Shaping a minibinder to a Ferrimonas DNA-binding domain

The surface that the binder covers is formed by two helices and the loop between them. It is a patch of hydrophobic side chains bordered by positively charged ones, and it belongs to the protein annotated as Replication region DNA-binding N-term, from Ferrimonas. The binder is an 86-residue helical minibinder. None of these designs has been made or tested, so every structure and binding effect is a prediction.

Target sequence: MNQDILLALAKLHHQGHEVTLARLKGAATGRHPMPALIQAIKAYQADPQAVLAQLPLPETPPSPAPQQEDRLAQLERQVALLSARLEALEAKLR

Starting binder: SSPYEVLFNILVKDGIAEGKSRKEAEEEARRAIRYHRPDIEEDALELAAEAGVPAGERPSDAQILAVIAQFTPEQRKDFRELGRLQ

Predicted starting complex, target first:
């Protein structure tokens, strides 16, 4: 499932909102095709905990977060971490 | 025929193939289309805009058919089931 959709589902879940197509579109940052959004809602309704468990762990750098590095460098580290986790998951699913 | 008539016939056929009666399949298809129609039309306008096609206030039949064509058979099942559950 797309990461933007997963994050939008998590936001709605934590807010206690019913997950509807309109709310999911509003909570997502990008545009997603209707079939992908419907699949996500149906998967969430069937087992919310299983869907939310697909979220990557929050970025937790050991450094003092407000210092320094510009937002681009921090984002690049997040992308590298998520990419490594995705590769590990793909290796297990093969 | 209208793009929604095309969608209705596809959804009914899929429901019957899953073992529903024709009456059940038709009711499920009708509810799903009613439930999803505003989102189908919004997505049709958005898809056209991504393709660089200026869209009017309402999507054309071709633009609606393009959205319907994105669904695989499994995604059409999700479409019917989400519309049924509301």
């Amino acid at each position: 499932m797309n990461q933007d959709i997963l994050l939008a589902l998590a936001k709605l879940h934590h807010q206690g909102h019913e997950v509807t197509l309109a709310r999911l579109k509003g909570a997502a940052t990008g545009r997603h095709p209707m079939p992908a959004l419907i699949q996500a809602i149906k998967a969430y309704q069937a087992d919310p905990q299983a869907v939310l468990a697909q979220l990557p762990l929050p970025e937790t750098p050991p450094s003092p977060a407000p210092q320094q590095e510009d937002r681009l460098a921090q984002l690049e580290r997040q992308v590298a971490l998520l990419s490594a986790r995705l590769e590990a998951l793909e290796a297990k699913l093969r | 025929s209208s793009p929604y008539e095309v969608l209705f016939n596809i959804l009914v056929k899929d429901g019957i193939a899953e073992g529903k009666s024709r009456k059940e399949a038709e009711e499920e298809a009708r509810r799903a289309i009613r439930y999803h129609r505003p989102d189908i039309e919004e997505d049709a306008l958005e898809l056209a805009a991504e393709a660089g096609v200026p869209a009017g206030e309402r999507p054309s039949d071709a633009q609606i058919l393009a959205v319907i064509a994105q669904f695989t058979p499994e995604q059409r099942k999700d479409f019917r089931e989400l519309g049924r559950l509301q």

The binder's second helix lies across target Leu21, Lys25, Arg31 and Met34, while its fourth helix meets target Pro35, Ile38, Gln39, Ile41 and Lys42. Each variant is built on the running best, initially the starting design, and compared with it.

The first change is D39F, in the second helix, where the binder's Asp39 rests against target Leu21 and Met34. The variant scores above the starting design and becomes the running best. Phe39 keeps those neighbors and reaches target Ala22 as well, while binder Glu46 gains a salt bridge to target Lys25. An aromatic ring probably suits this nonpolar spot better than a carboxylate, which is costly to take out of water.

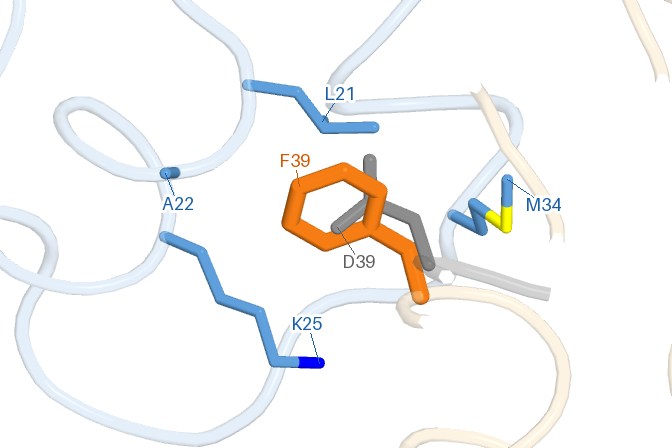
D39F beside target Leu21, Ala22, Lys25 and Met34, with the old side chain in gray, the new one in orange and target residues in blue. In every panel, a dashed line is a polar contact in that particular model; only those that persist from model to model count as bonds in the text.

The next variant combines E46G and L82Q. Binder Glu46 pairs with target Lys25 and lies against Arg31, and Leu82, in the fourth helix, contacts target Ile38 and Ile41. Together the changes are predicted to be very harmful, and no reliable binding arrangement emerges. Glycine removes a charge and tends to loosen helices, while glutamine puts a polar group against isoleucines. Either could be responsible.

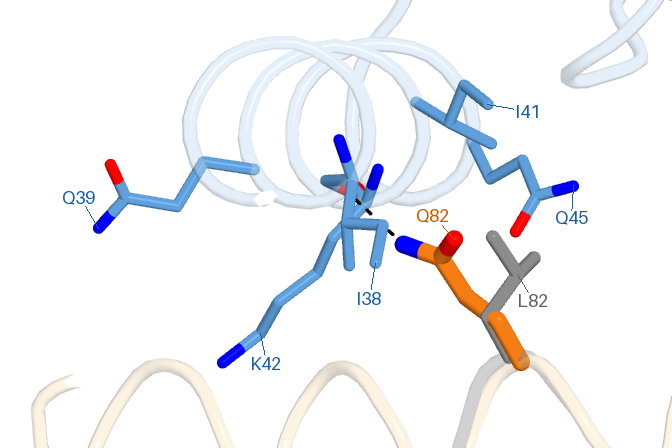
L82Q near target Ile38, Ile41 and Lys42.

D78N neutralizes a fourth-helix aspartate that touches target Lys42. This variant scores below the running best. Asn78 stays against the lysine and forms a hydrogen bond with it, but that may not make up for losing a negative charge beside a positive one.

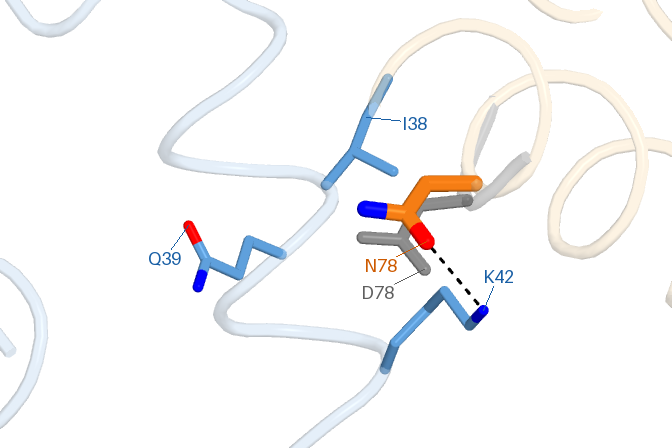
D78N with target Ile38, Gln39 and Lys42.

F39L replaces the ring that lies on target Leu21, Ala22 and Met34. The change is predicted to be harmful, so Phe39 stays. Leucine reaches the same target residues, which suggests that hydrophobicity alone is not enough: the broader ring probably covers them more fully.

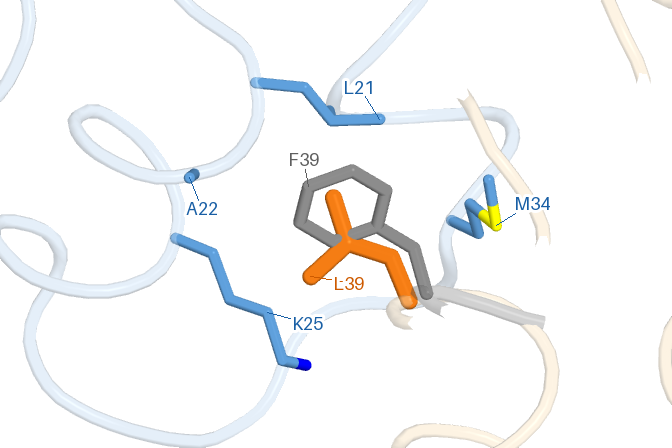
F39L among target Leu21, Ala22 and Met34.

E50N and L82E are made together. Binder Glu50, in the second helix, forms a salt bridge with target Arg31, and Leu82 sits on target Ile38 and Ile41. The variant scores far below the running best and cannot be placed on the target with confidence. Removing an ion pair and pushing a charge into a hydrophobic contact are both plausible causes.

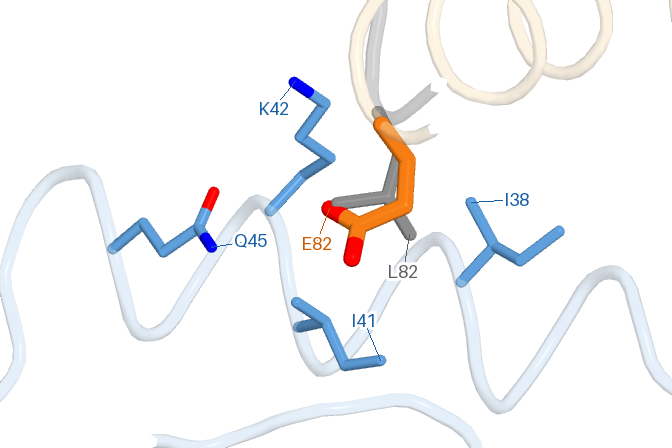
L82E facing target Ile38, Ile41 and Lys42.

Another variant pairs D43E with D78N. In the second helix, Asp43 makes a salt bridge to target Arg31, while Asp78 touches target Lys42. The pair scores above the running best, and both changes are carried forward. Glu43 keeps the salt bridge, lies against target Pro33 and Met34, and hydrogen bonds to the backbone of Met34; Asn78 remains beside Lys42. Since D78N alone is unfavorable, the gain most likely comes from glutamate's extra methylene and the reach it provides.

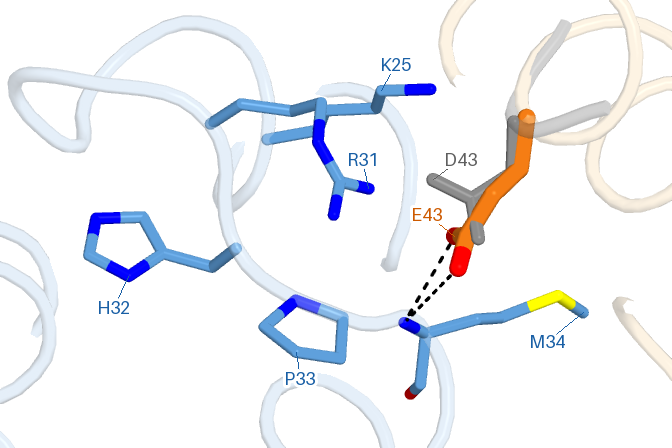
D43E alongside target Arg31, Pro33 and Met34.

E46D shortens the binder side chain that pairs with target Lys25 and rests on Arg31. The predicted effect is harmful, and Glu46 is retained. Asp46 still touches the arginine but loses the salt bridge to the lysine. The charge is the same, so the likely problem is length.

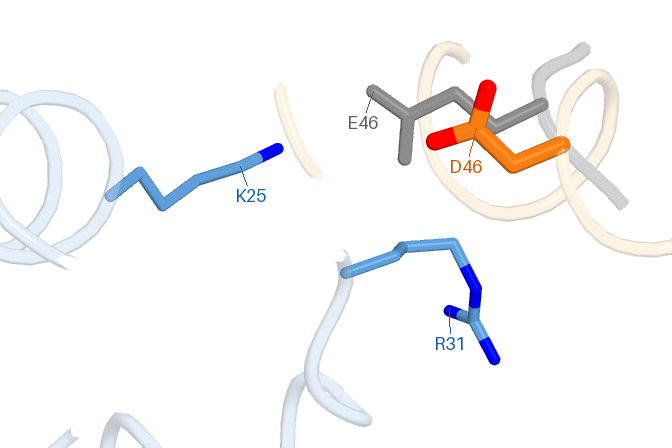
E46D near target Lys25 and Arg31.

I40V trims a methyl group from a second-helix residue in contact with target Met34. The variant falls far below the running best. Val40 still touches the methionine, but binder Phe71, in a loop, loses contact with target Met34 and Ile38, and Glu43 loses its salt bridge to target Arg31. In this background, the smaller side chain may disturb how its neighbors sit on the target.

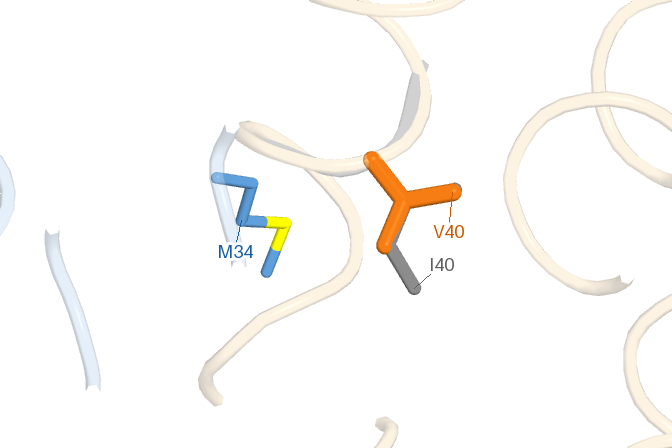
I40V next to target Met34.

N78T and L82M both alter the fourth helix, where Asn78 meets target Lys42 and Leu82 meets target Ile38 and Ile41. The combination is predicted to be strongly harmful and gives no dependable model of the complex. Threonine's branch near the backbone is awkward in a helix, and methionine is more flexible than leucine, but their effects cannot be separated here.

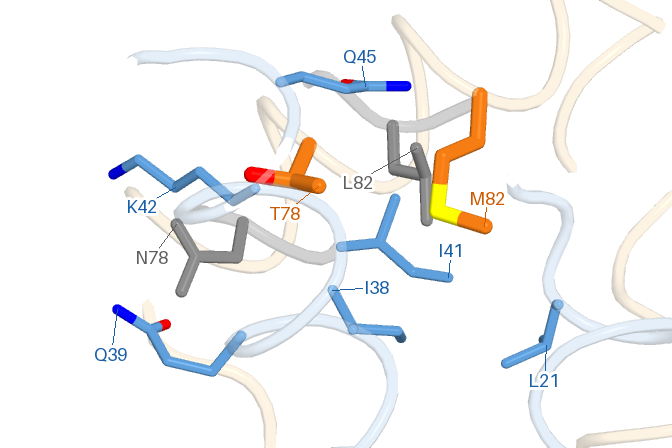
L82M and N78T opposite target Ile38, Ile41 and Lys42.

E46L and E81Q each remove a negative charge. Binder Glu46 forms a salt bridge with target Lys25, and Glu81, in the fourth helix, forms one with target Lys42. This variant scores far below the running best, with its position on the target left uncertain. Giving up ion pairs on both helices, with little in return, is a likely explanation.

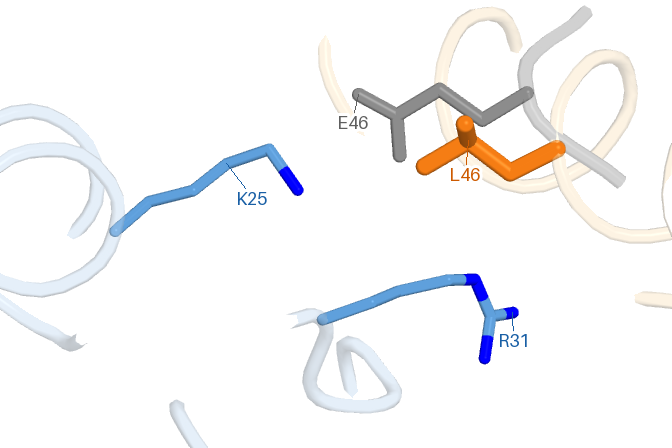
E46L near target Lys25 and Arg31.

F79L changes a fourth-helix residue that only grazes target Met34 and Ile38. The result is a large drop in predicted binding. Leu79 is just as marginal a contact, yet binder Glu43 no longer rests on target Pro33 and Met34, and Phe71 also leaves Met34. The ring may therefore act as a support that holds other binder residues in place.

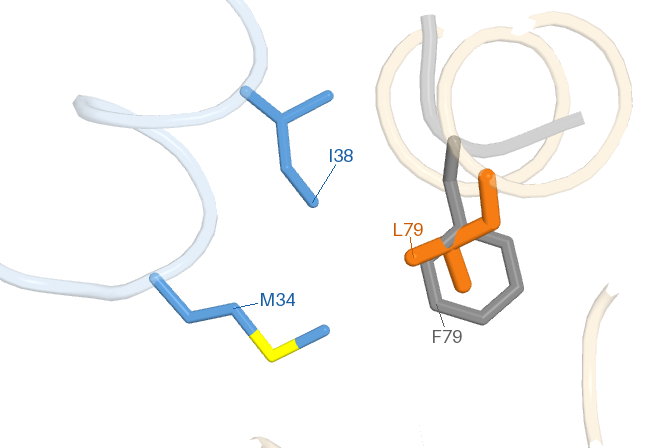
F79L with target Met34 and Ile38.

In the second helix, Y35R replaces a tyrosine that makes only light contact with target Leu21. The variant ends up far below the running best and has no convincing bound arrangement. So slight a contact hardly explains the loss, although arginine does bring a positive charge toward a hydrophobic residue on an already basic surface.

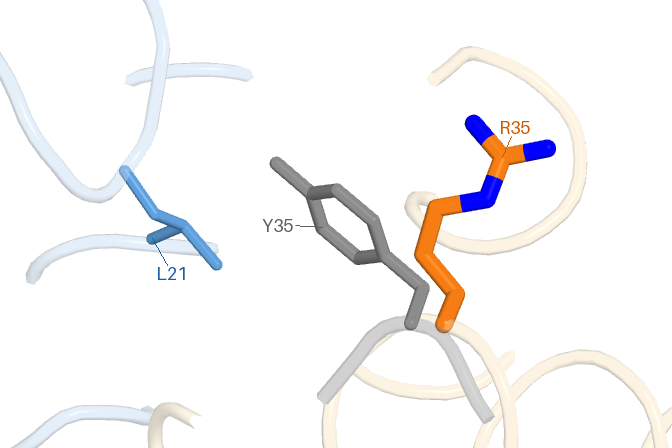
Y35R beside target Leu21.

F39I is next combined with E46D. Binder Phe39 covers target Leu21, Ala22 and Met34, and Glu46 reaches target Lys25 and Arg31. The pair is predicted to be very harmful, and the complex can no longer be modelled reliably. E46D alone costs less, so isoleucine probably adds to the damage, consistent with the earlier preference for a ring over leucine.

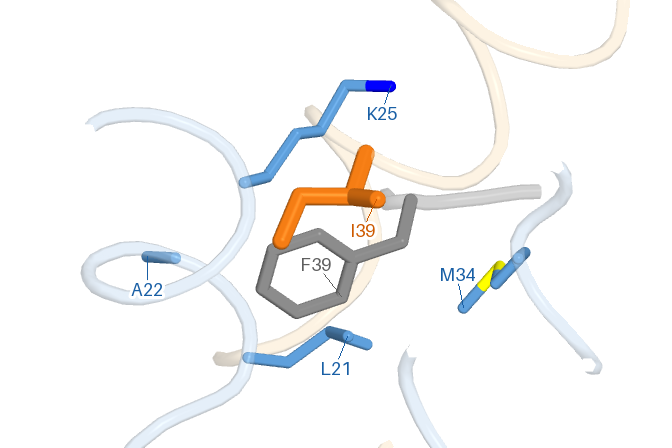
F39I among target Leu21, Ala22 and Met34.

I40V appears again, now with E81W. Binder Ile40 touches target Met34, and Glu81 lies against target Lys42 in a salt bridge. The variant scores above the running best and replaces it, bringing both changes along. Trp81 spreads over target Ile38, Ile41, Lys42 and Gln45, and Asn78 gains hydrogen bonds to target Gln39 and Lys42. Val40 stays on Met34, and Glu43 again loses its bridge to Arg31. Because I40V alone is so unfavorable, tryptophan is the probable source of the gain. Its large indole covers nonpolar surface that glutamate leaves open, apparently outweighing the lost ion pair.

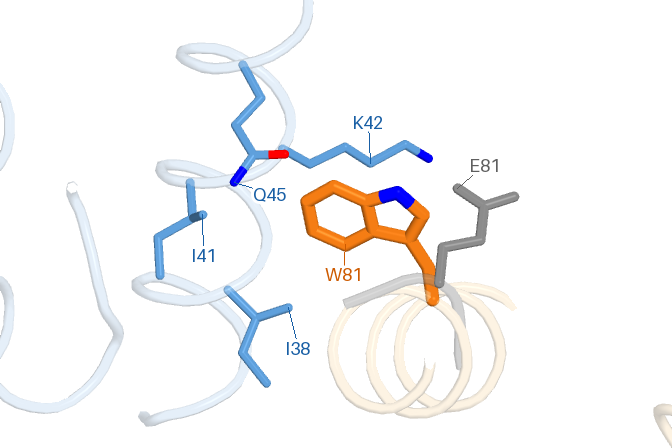
E81W against target Ile38, Ile41, Lys42 and Gln45.

E46D is then paired with Q75H. Binder Glu46 now forms salt bridges with both target Lys25 and Arg31, while Gln75, in the fourth helix, rests on target Pro35. The variant scores below the running best. His75 keeps the proline contact and adds target Met34, but Asp46 bridges only to Arg31. Losing Lys25 echoes the result of E46D alone and could account for the decline, leaving histidine's effect unknown.

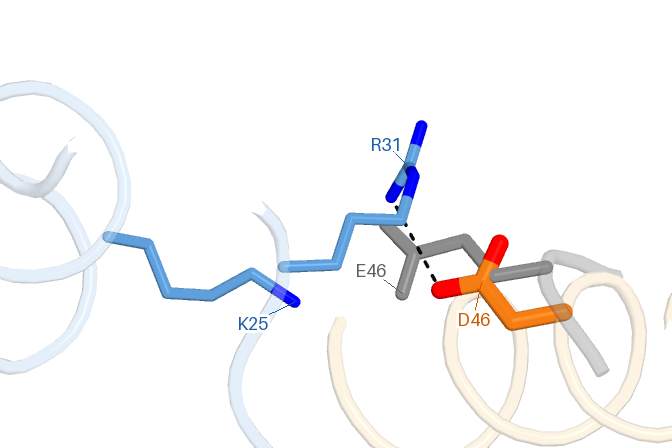
E46D with target Lys25 and Arg31.

E74I alters a fourth-helix glutamate that just brushes target Lys42. The change is predicted to be severely harmful, with no trustworthy placement of the binder. The direct contact is too small to explain this. The glutamate may contribute longer-range attraction to the basic target, or help stabilize its own helix.

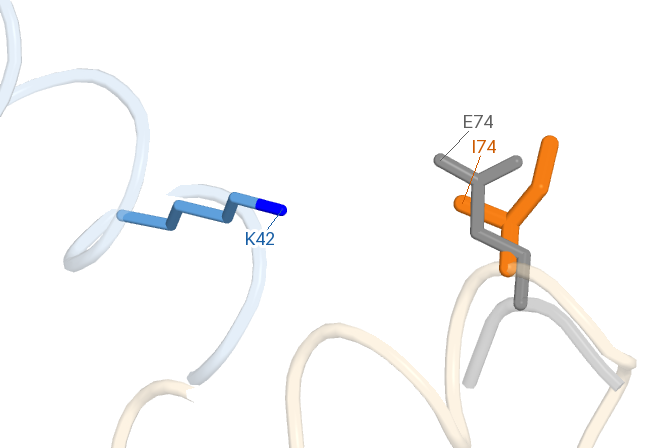
E74I near target Lys42.

L47I swaps one isomer for another in the second helix, where Leu47 scarcely reaches target Arg31. The change is predicted to be helpful and joins the running best. Ile47 is equally peripheral, and binder His36 loses its contact with target Met34, so the contacts do not explain the gain. A subtle shift in the binder's own packing is possible.

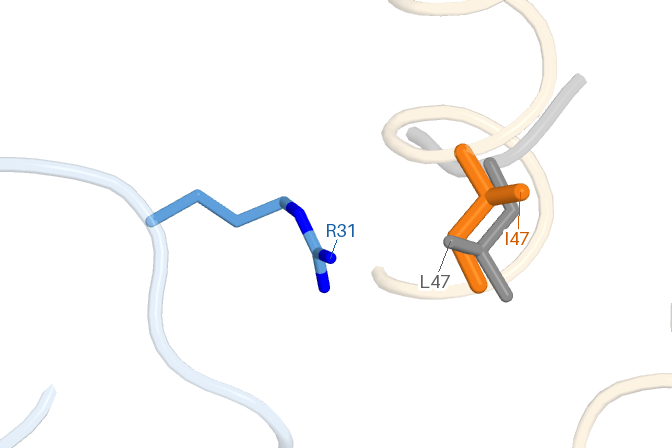
L47I beside target Arg31.

Q75Y and L82F place aromatic rings in the fourth helix. Gln75 touches target Pro35, and Leu82 now sits among target Leu21, Ile38 and Ile41. The variant scores far below the running best and yields no credible complex. One or both rings may be too bulky for the available space.

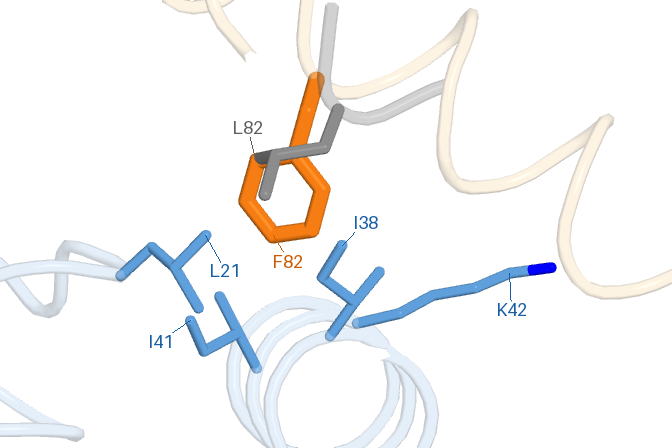
L82F among target Leu21, Ile38 and Ile41.

The best design overall is thus the one that adds L47I to D39F, I40V, D43E, D78N and E81W. It scores far above the starting design, and its interface is predicted with confidence.

Final binder: SSPYEVLFNILVKDGIAEGKSRKEAEEEARRAIRYHRPFVEEEALEIAAEAGVPAGERPSDAQILAVIAQFTPEQRKNFRWLGRLQ

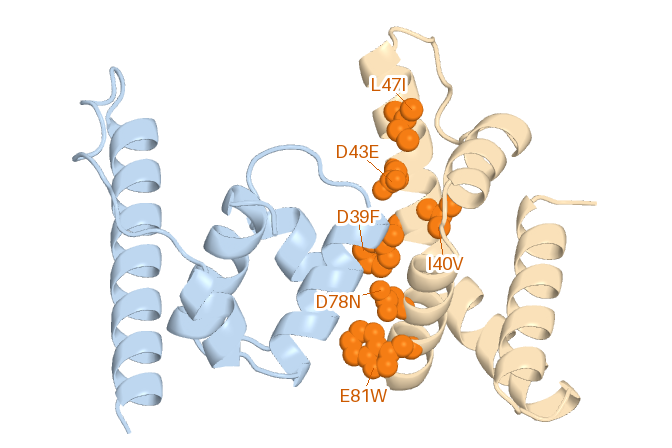
The whole final complex, with the target in pale blue, the binder in pale orange and side chains that differ from the start as orange spheres.

For this target, the predictions favor broad hydrophobic contact with acidic residues at its border. Binder position 39 does best with phenylalanine over target Leu21, Ala22 and Met34, and position 81 with tryptophan over target Ile38, Ile41, Lys42 and Gln45. Leu82 belongs with these anchors: every variant that replaces it fares much worse, though each also carries a second change. Binder Tyr35, Phe71 and Phe79 complete the cover of target Leu21, Met34 and Pro35.

At the border, glutamate's length appears to matter. Binder Glu43 reaches the backbone of target Met34, Glu46 pairs with target Lys25, and Glu50 pairs with target Arg31. Val40 and Asn78 are present only because they arrive with favorable partners, and neither is an improvement alone.

The predictions argue against a charged or smaller side chain at position 39, shortening Glu46, and stripping acidic residues without gaining packing in return. They also discourage treating lightly contacting residues as free to change, since replacing binder Tyr35 with arginine, Glu74 with isoleucine or Phe79 with leucine each brings a large loss in computed binding.